# A nanobody interface with Methyltransferase type 11

Target, Methyltransferase type 11: MVVEVFKTNVHKEADKNYVIAVIQSQFPHYKVNFDLEDCDKILRVEGVELEAKNIIDYVNCLGYLCIALE

Starting nanobody, numbered sequentially: QVQLVESGGGLVQAGGSLRLSCTASGRIPGTTPIAWFRQAPGKERDRVSAIIMSSGITWYHDSVKGRFTISRDNAKNTVYLQMNSLKPEDTAVYYCAALNLLGGPAGQDADYWGQGTQVTVSS

Predicted starting complex, target first:
Amino acid sequence: MVVEVFKTNVHKEADKNYVIAVIQSQFPHYKVNFDLEDCDKILRVEGVELEAKNIIDYVNCLGYLCIALE
Amino acid sequence: QVQLVESGGGLVQAGGSLRLSCTASGRIPGTTPIAWFRQAPGKERDRVSAIIMSSGITWYHDSVKGRFTISRDNAKNTVYLQMNSLKPEDTAVYYCAALNLLGGPAGQDADYWGQGTQVTVSS
């Protein structure tokens, strides 16, 4: 089980819900949530065999900045 | 210093197909998303599809899923949009763009835009 955390520029609740839906559509068994109260608009993804670059590419494809933390 | 050139637009009957091409004349990082947008008269520009050149990861707007397919040819520095089962509401000017992820609202800003190609779908 791997946990990855990302800085994003997702600001609106509707955009958050959309990003979560897209990630879960591609990876149905990942746990995905956002902390929009954080100044970095934190995206947290947890799953088996999770690769951060795949999440980054999907979020970037949606038009949002996504940078792995650490 | 990068230029994007679209081609393949035209007039087609409803239910028909068109294939749009977007060729870049300069260097775009492979991780930069290349997207197709469309703008109908009196409407905002909407993002239709996007692709990451290096990984091939794609995205589609719900209104075009199952009908449109985005693809790439890295050797030709070209992105394609295959549009099938076209409807009159697909009528728009289609733009190719290299997205700017640091800028404004999600997916609406781009570092480089093409000139646009008209797609007209008649009923």
């Amino acid at each position: 089980m791997v946990v990855e955390v990302f800085k994003t520029n997702v600001h609106k609740e509707a955009d958050k819900n959309y990003v979560i839906a897209v990630i879960q559509s591609q990876f149905p068994h990942y746990k995905v949530n956002f902390d929009l109260e954080d100044c970095d608009k934190i995206l947290r993804v947890e799953g088996v065999e999770l690769e951060a670059k795949n999440i980054i590419d999907y979020v970037n494809c949606l038009g949002y900045l996504c940078i792995a933390l650490e | 210093q990068v230029q994007l050139v679209e081609s393949g637009g035209g007039l087609v009957q409803a239910g028909g197909s068109l294939r749009l091409s977007c060729t870049a004349s300069g260097r775009i990082p492979g991780t930069t998303p290349i997207a197709w947008f469309r703008q109908a008269p009196g409407k905002e520009r909407d993002r239709v599809s996007a692709i990451i050149m290096s990984s091939g990861i794609t995205w589609y707007h719900d209104s075009v899923k199952g009908r449109f397919t985005i693809s790439r040819d890295n050797a030709k520095n070209t992105v394609y949009l295959q549009m099938n089962s076209l409807k009159p509401e697909d009528t728009a000017v289609y733009y190719c763009a290299a997205l700017n992820l640091l800028g404004g609202p999600a997916g609406q800003d781009a570092d480089y835009w093409g000139q646009g190609t008209q797609v007209t779908v008649s009923s």

All structures and effects described here are computed predictions about the binding interface, not measurements.

## Near the target's C61 and G63

The first candidate is T58→F in the binder's CDR2, where the threonine only grazes the target's Y58 and C61. The variant is predicted to perform better than the starting design and becomes the template. The phenylalanine merely brushes C61, so the contacts do not explain the gain.

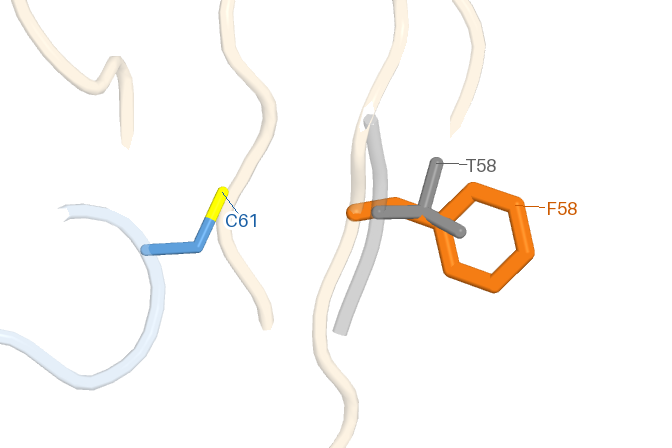
T58→F beside the target's C61, with the old side chain gray, the new one orange and target residues blue. Only one of the repeated predictions is pictured each time, with dashes for its possible hydrogen bonds; the text counts only contacts that most of the models share.

Next comes P33→I/F58→S/L99→V. P33, in CDR1, rests against the target's N60, while F58 and CDR3's L99 lightly touch its C61 and G63, respectively. Against the template, this candidate likely loses on binding by a wide margin. No reliable complex emerges, and the blame cannot be assigned to any one substitution.

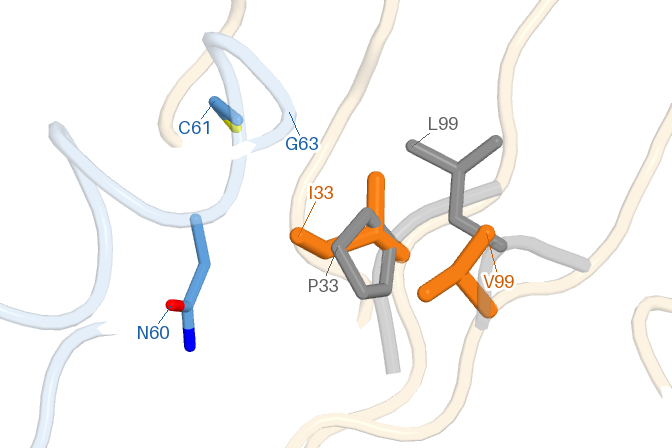
P33→I and L99→V, overlaid on the template's pose, with the target's N60, C61 and G63.

L99→H changes only the leucine that skims the target's G63. Binding is presumably much reduced. The model cannot place this variant with confidence. Since the leucine has so little contact, its role may be to support the shape of CDR3, which a polar ring could disturb.

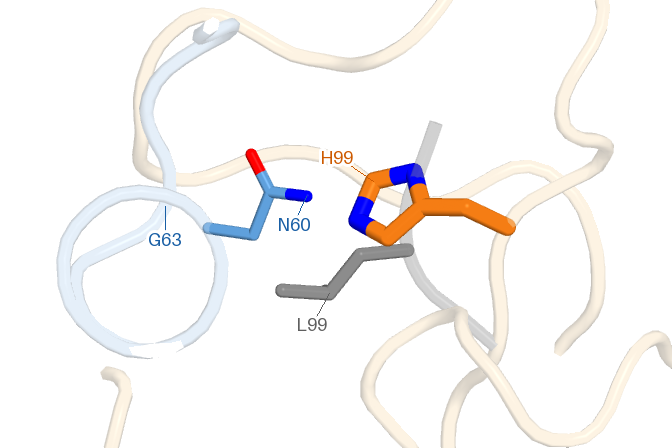
L99→H, overlaid on the template's pose, near the target's N60 and G63.

## CDR2 and the target's D57

S55→N replaces a serine that hydrogen-bonds to the target's D57. The variant is predicted to bind far worse, and its pose is uncertain. Asparagine can also donate a hydrogen bond, but its longer side chain may fit less comfortably than serine's compact hydroxyl.

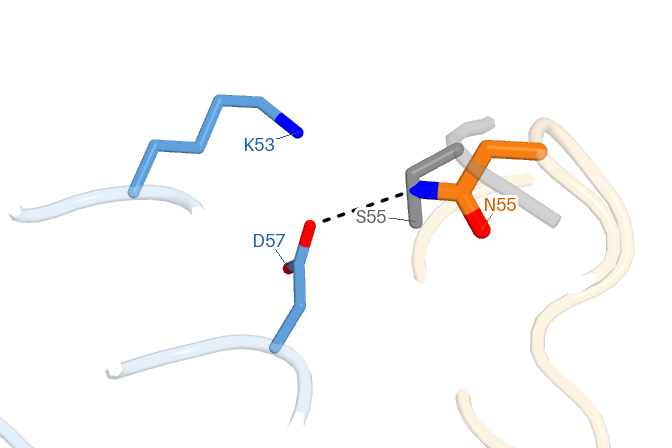
S55→N with the target's K53 and D57.

I57→N alters an isoleucine lying against the target's D57 and Y58. This candidate is expected to perform worse than the template. The asparagine hydrogen-bonds to the target's N54 and D57, and the binder's A50 gains contact with C61. However, the packing on Y58 disappears, as does the bond from the binder's W59 to the target's Y18. Exposed hydrogen bonds compete with water, so the new ones probably fail to repay those losses.

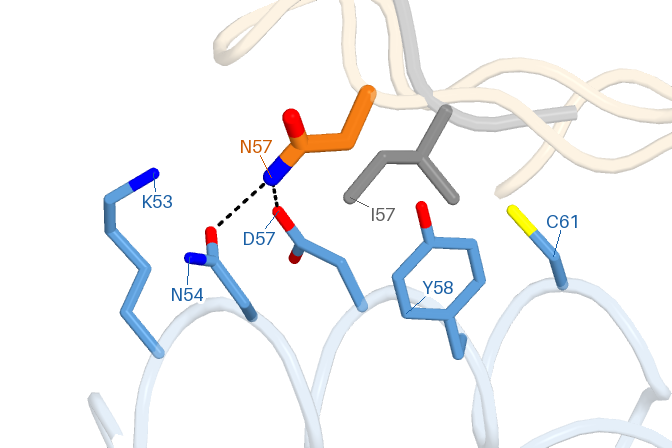
I57→N among the target's K53, N54, D57, Y58 and C61.

## The end of the target's helix and the adjoining loop

P33→G removes the proline ring that sits on the target's N60. Against the template, it likely loses heavily on binding. No dependable pose is found. Proline restricts the backbone and glycine frees it, so the substitution may cost both a packing surface and the shape of CDR1.

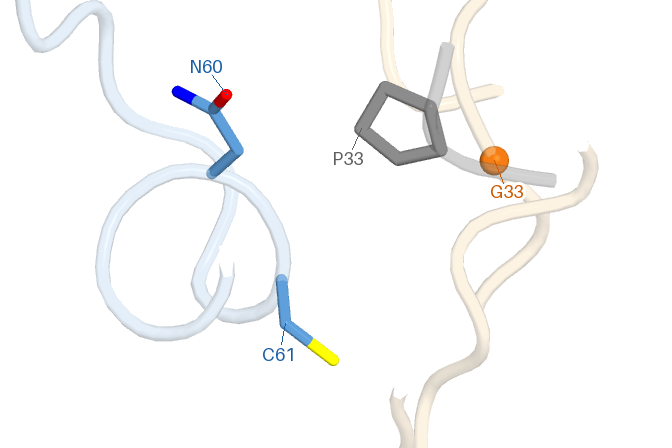
P33→G near the target's N60 and C61.

P33→S/I57→Y/L101→F touches all three CDRs. P33 meets the target's N60, and I57 its D57 and Y58. L101 nestles against N60, G63, Y64 and L65 while its backbone hydrogen-bonds to the target's N9. With these substitutions, predicted binding drops sharply. The complex is too uncertain to read contacts from, though losing the proline is again a plausible contributor.

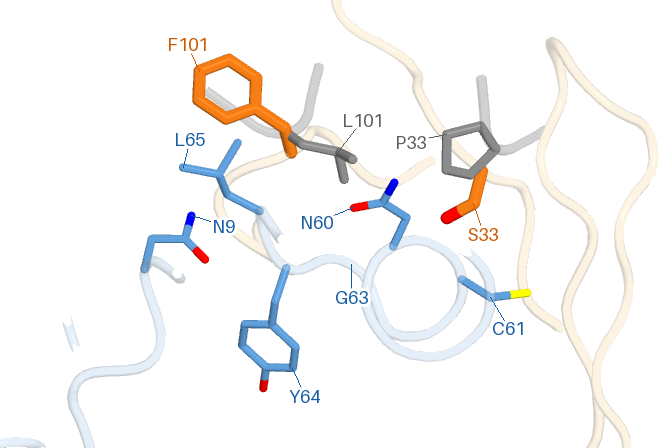
L101→F and P33→S with the target's N9, N60, C61, G63, Y64 and L65.

W59→Y, in CDR2, swaps out a tryptophan that hydrogen-bonds to the target's Y18 and packs against Y18, C61 and L62. The variant is predicted to bind worse and has no well-defined pose. Tyrosine may be unable to reproduce the tryptophan's fit while still bringing a bulky, rigid ring.

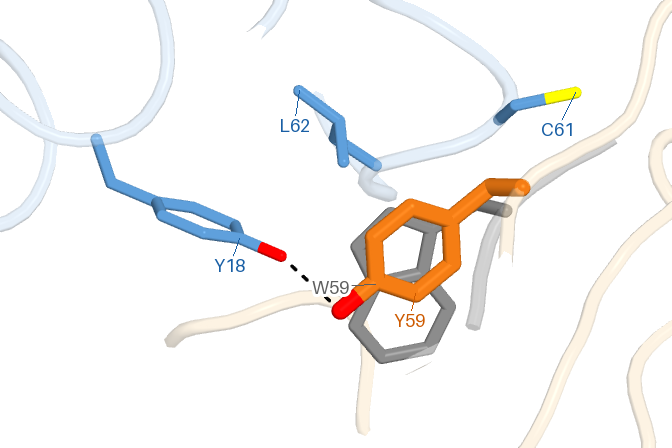
W59→Y facing the target's Y18, C61 and L62.

P33→D/L101→E/A106→R introduces charges at the proline on the target's N60, at the leucine spanning N60 and G63 to L65, and at a CDR3 alanine that grazes L62, G63 and Y64. The candidate is expected to perform far worse than the template. It yields no trustworthy arrangement. Burying charges against this uncharged patch is probably costly, although the individual effects cannot be separated.

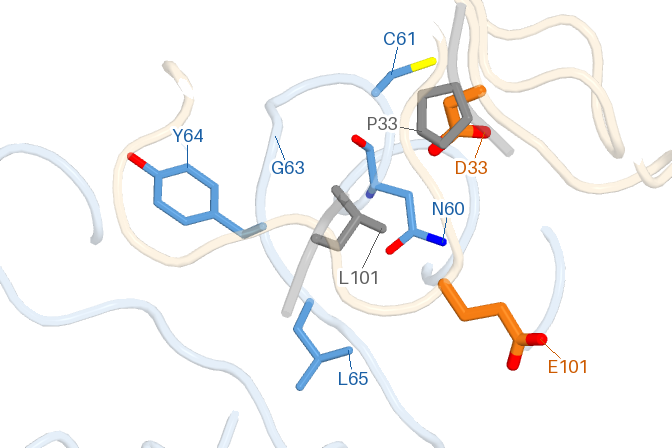
L101→E and P33→D, overlaid on the template's pose, with the target's N60, C61, G63, Y64 and L65.

In S54→E/I57→V/L101→H, the serine has no steady partner, the isoleucine lies on the target's D57 and Y58, and the leucine sits where the helix gives way to a loop. Against the template, the combination likely loses on binding. E54 also lacks a partner, and V57 keeps the old contacts while adding C61. H101 retains only L65, giving up the N9 bond, and the binder's L102 slips off L65. This points toward the histidine without isolating it.

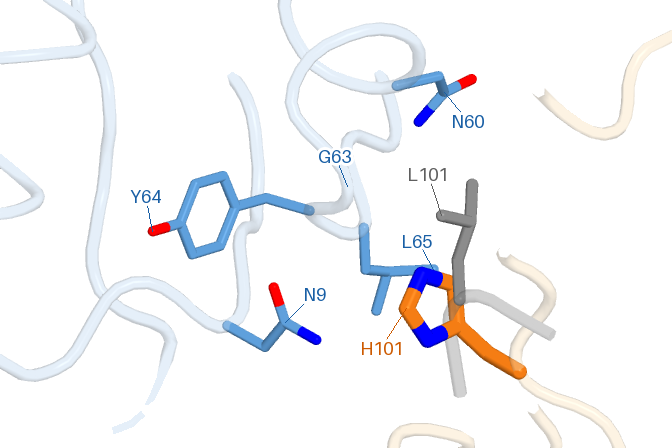
L101→H with the target's N9, N60, G63, Y64 and L65.

L101→V shortens that same leucine, with its N9 bond and broad packing, and changes nothing else. Binding is presumably reduced. The pose is unresolved, but valine is shorter and branches closer to the backbone, so hydrophobic character alone seems insufficient here.

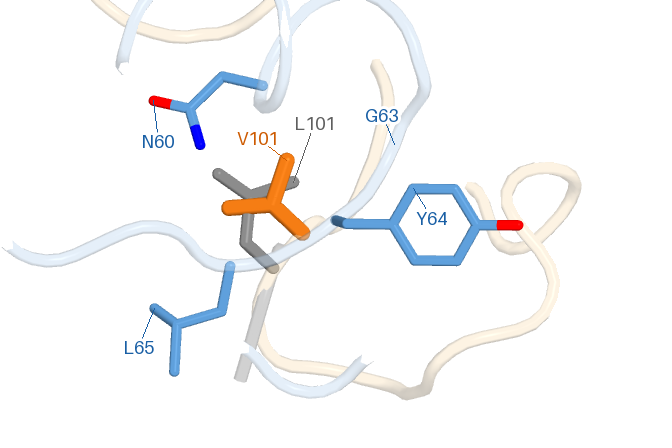
L101→V near the target's N60, G63, Y64 and L65.

## CDR2 along the helical face

W59→V puts a small aliphatic residue in place of the tryptophan that contacts the target's Y18, C61 and L62. The variant is predicted to bind better and becomes the template. Valine gives up Y18, hydrogen bond included, but packs on the target's Y58, C61 and L62. The binder's A50 now reaches C61, and its I57 reaches N54. A compact side chain may let CDR2 settle closer to the helix than either tryptophan or tyrosine allows.

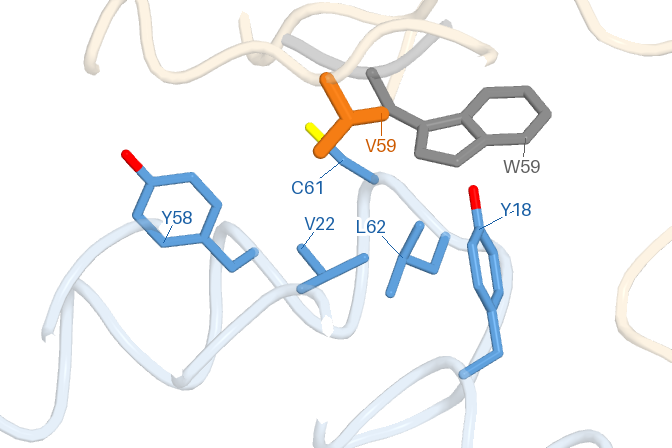
W59→V with the target's Y18, V22, Y58, C61 and L62.

M53→R changes a binder methionine with no lasting target contact. The candidate is predicted to perform on par with the template, which stays unchanged. Arginine finds no partner either, consistent with a position outside the interface.

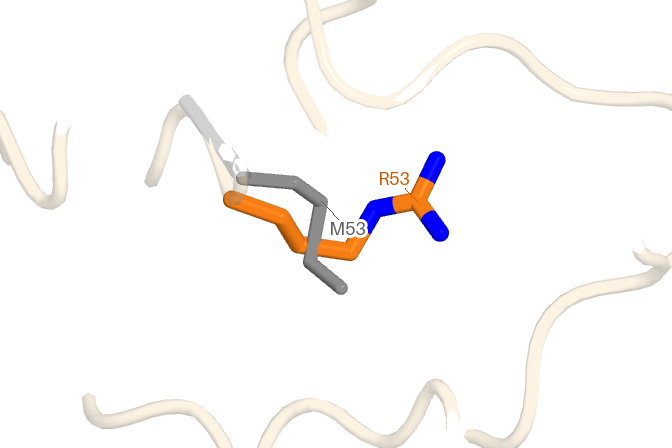
M53→R, with no target residue close enough to be drawn.

I51→F enlarges a binder residue that only brushes the target's C61. Against the template, it likely loses badly on binding. No convincing complex forms in the model. This position commonly points into a nanobody's core, where a phenyl ring could distort the base of CDR2.

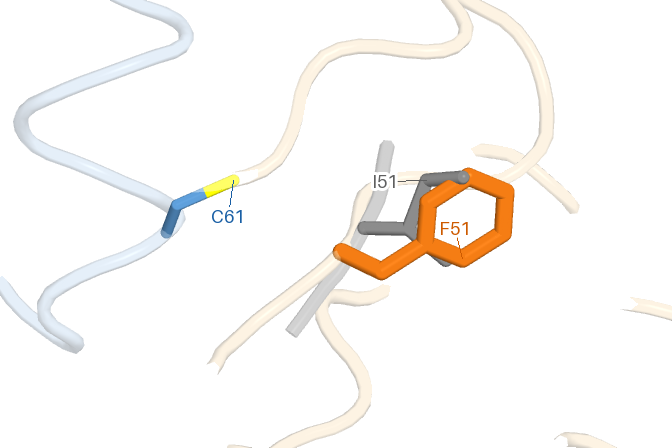
I51→F near the target's C61.

I34→M/M53→R/F58→A combines two binder positions lacking steady contacts, the first in CDR1, with the phenylalanine that skirts the target's Y58 and C61. Binding is presumably enhanced, and all three substitutions pass into the template. The contacts are essentially unchanged and offer no explanation. M53→R was neutral alone, but the gain cannot be credited to either of the others individually.

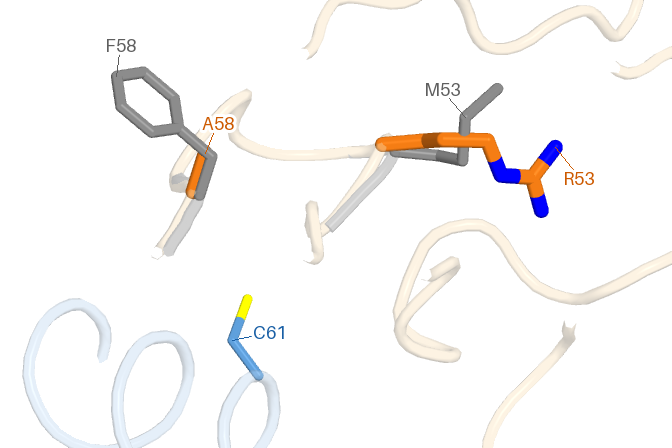
F58→A and M53→R, with the target's C61.

## CDR3 and the target's Y64

S55→N/L101→F/A106→I alters the serine bonded to the target's D57, the leucine that bonds to N9 and packs on N60, G63 and Y64, and the alanine that now rests on Y64. The variant is predicted to bind far worse. N55 still bonds to D57, so keeping that bond is not enough. F101 loses N9 and G63, and I106 has no steady contact. The extra bulk may unseat CDR3.

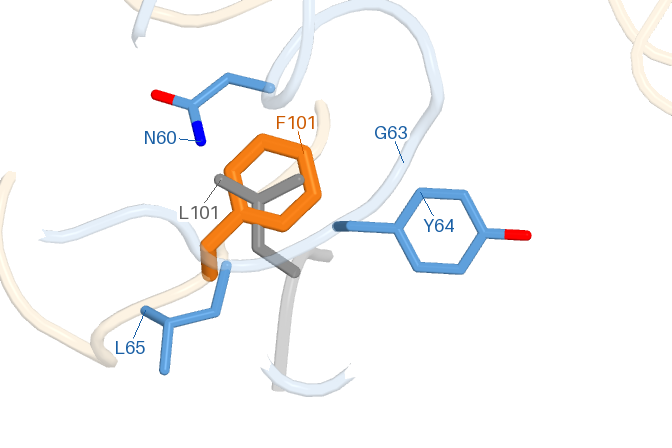
L101→F with the target's N60, G63, Y64 and L65.

L101→F alone replaces the leucine at the target's N9, N60, G63 and Y64. It is expected to perform worse than the template. The phenylalanine keeps the backbone bond to N9 and packs on N60, Y64 and L65, but it loses G63, and the binder's L102 leaves L65. The ring seems to take over its neighbor's contact while fitting less snugly itself. The milder loss suggests that S55→N, A106→I or both added to the previous candidate's decline.

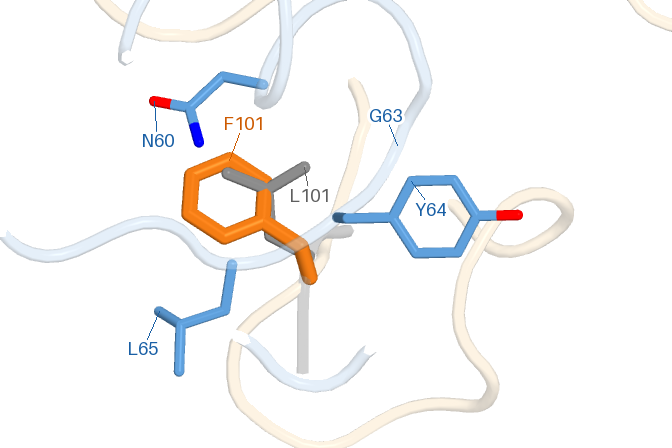
L101→F as a single substitution, with the target's N60, G63, Y64 and L65.

## What the target wants

The best design overall carries I34→M/M53→R/T58→A/W59→V relative to the start. It is predicted to bind far better than the starting nanobody, with moderate confidence in the modelled interface.

Final sequence: QVQLVESGGGLVQAGGSLRLSCTASGRIPGTTPMAWFRQAPGKERDRVSAIIRSSGIAVYHDSVKGRFTISRDNAKNTVYLQMNSLKPEDTAVYYCAALNLLGGPAGQDADYWGQGTQVTVSS

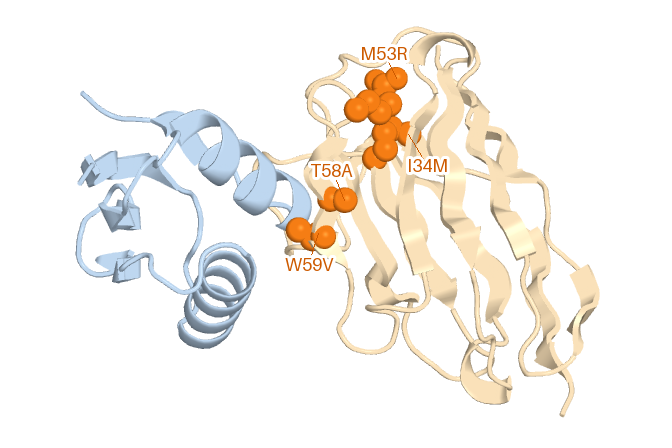
The final complex, with the target pale blue, the binder pale orange and side chains that differ from the start as orange spheres.

The predictions favor close, mostly nonpolar packing along the target's helix from N54 to L62. On the binder, that means a compact aliphatic residue at 59, with valine preferred to either aromatic tried, and an aliphatic one at 57. A50 and I52 add packing on C61, and P33 covers N60 and C61. Every candidate lacking that proline fares much worse.

At the adjoining loop, the predictions favor leucine at binder position 101, with L102 on the target's L65 and a small A106 on its Y64. Three polar anchors complete the interface: S55 to the target's D57, the L101 backbone to N9, and framework R47 to the backbone of L62.

The changes to avoid are resizing L101, lengthening S55, trading the packing at 57 for hydrogen bonds, and probably placing charges against the loop. I51 and L99 are also best kept despite their slight contacts, while binder positions 53 and 58 appear to leave room for variation.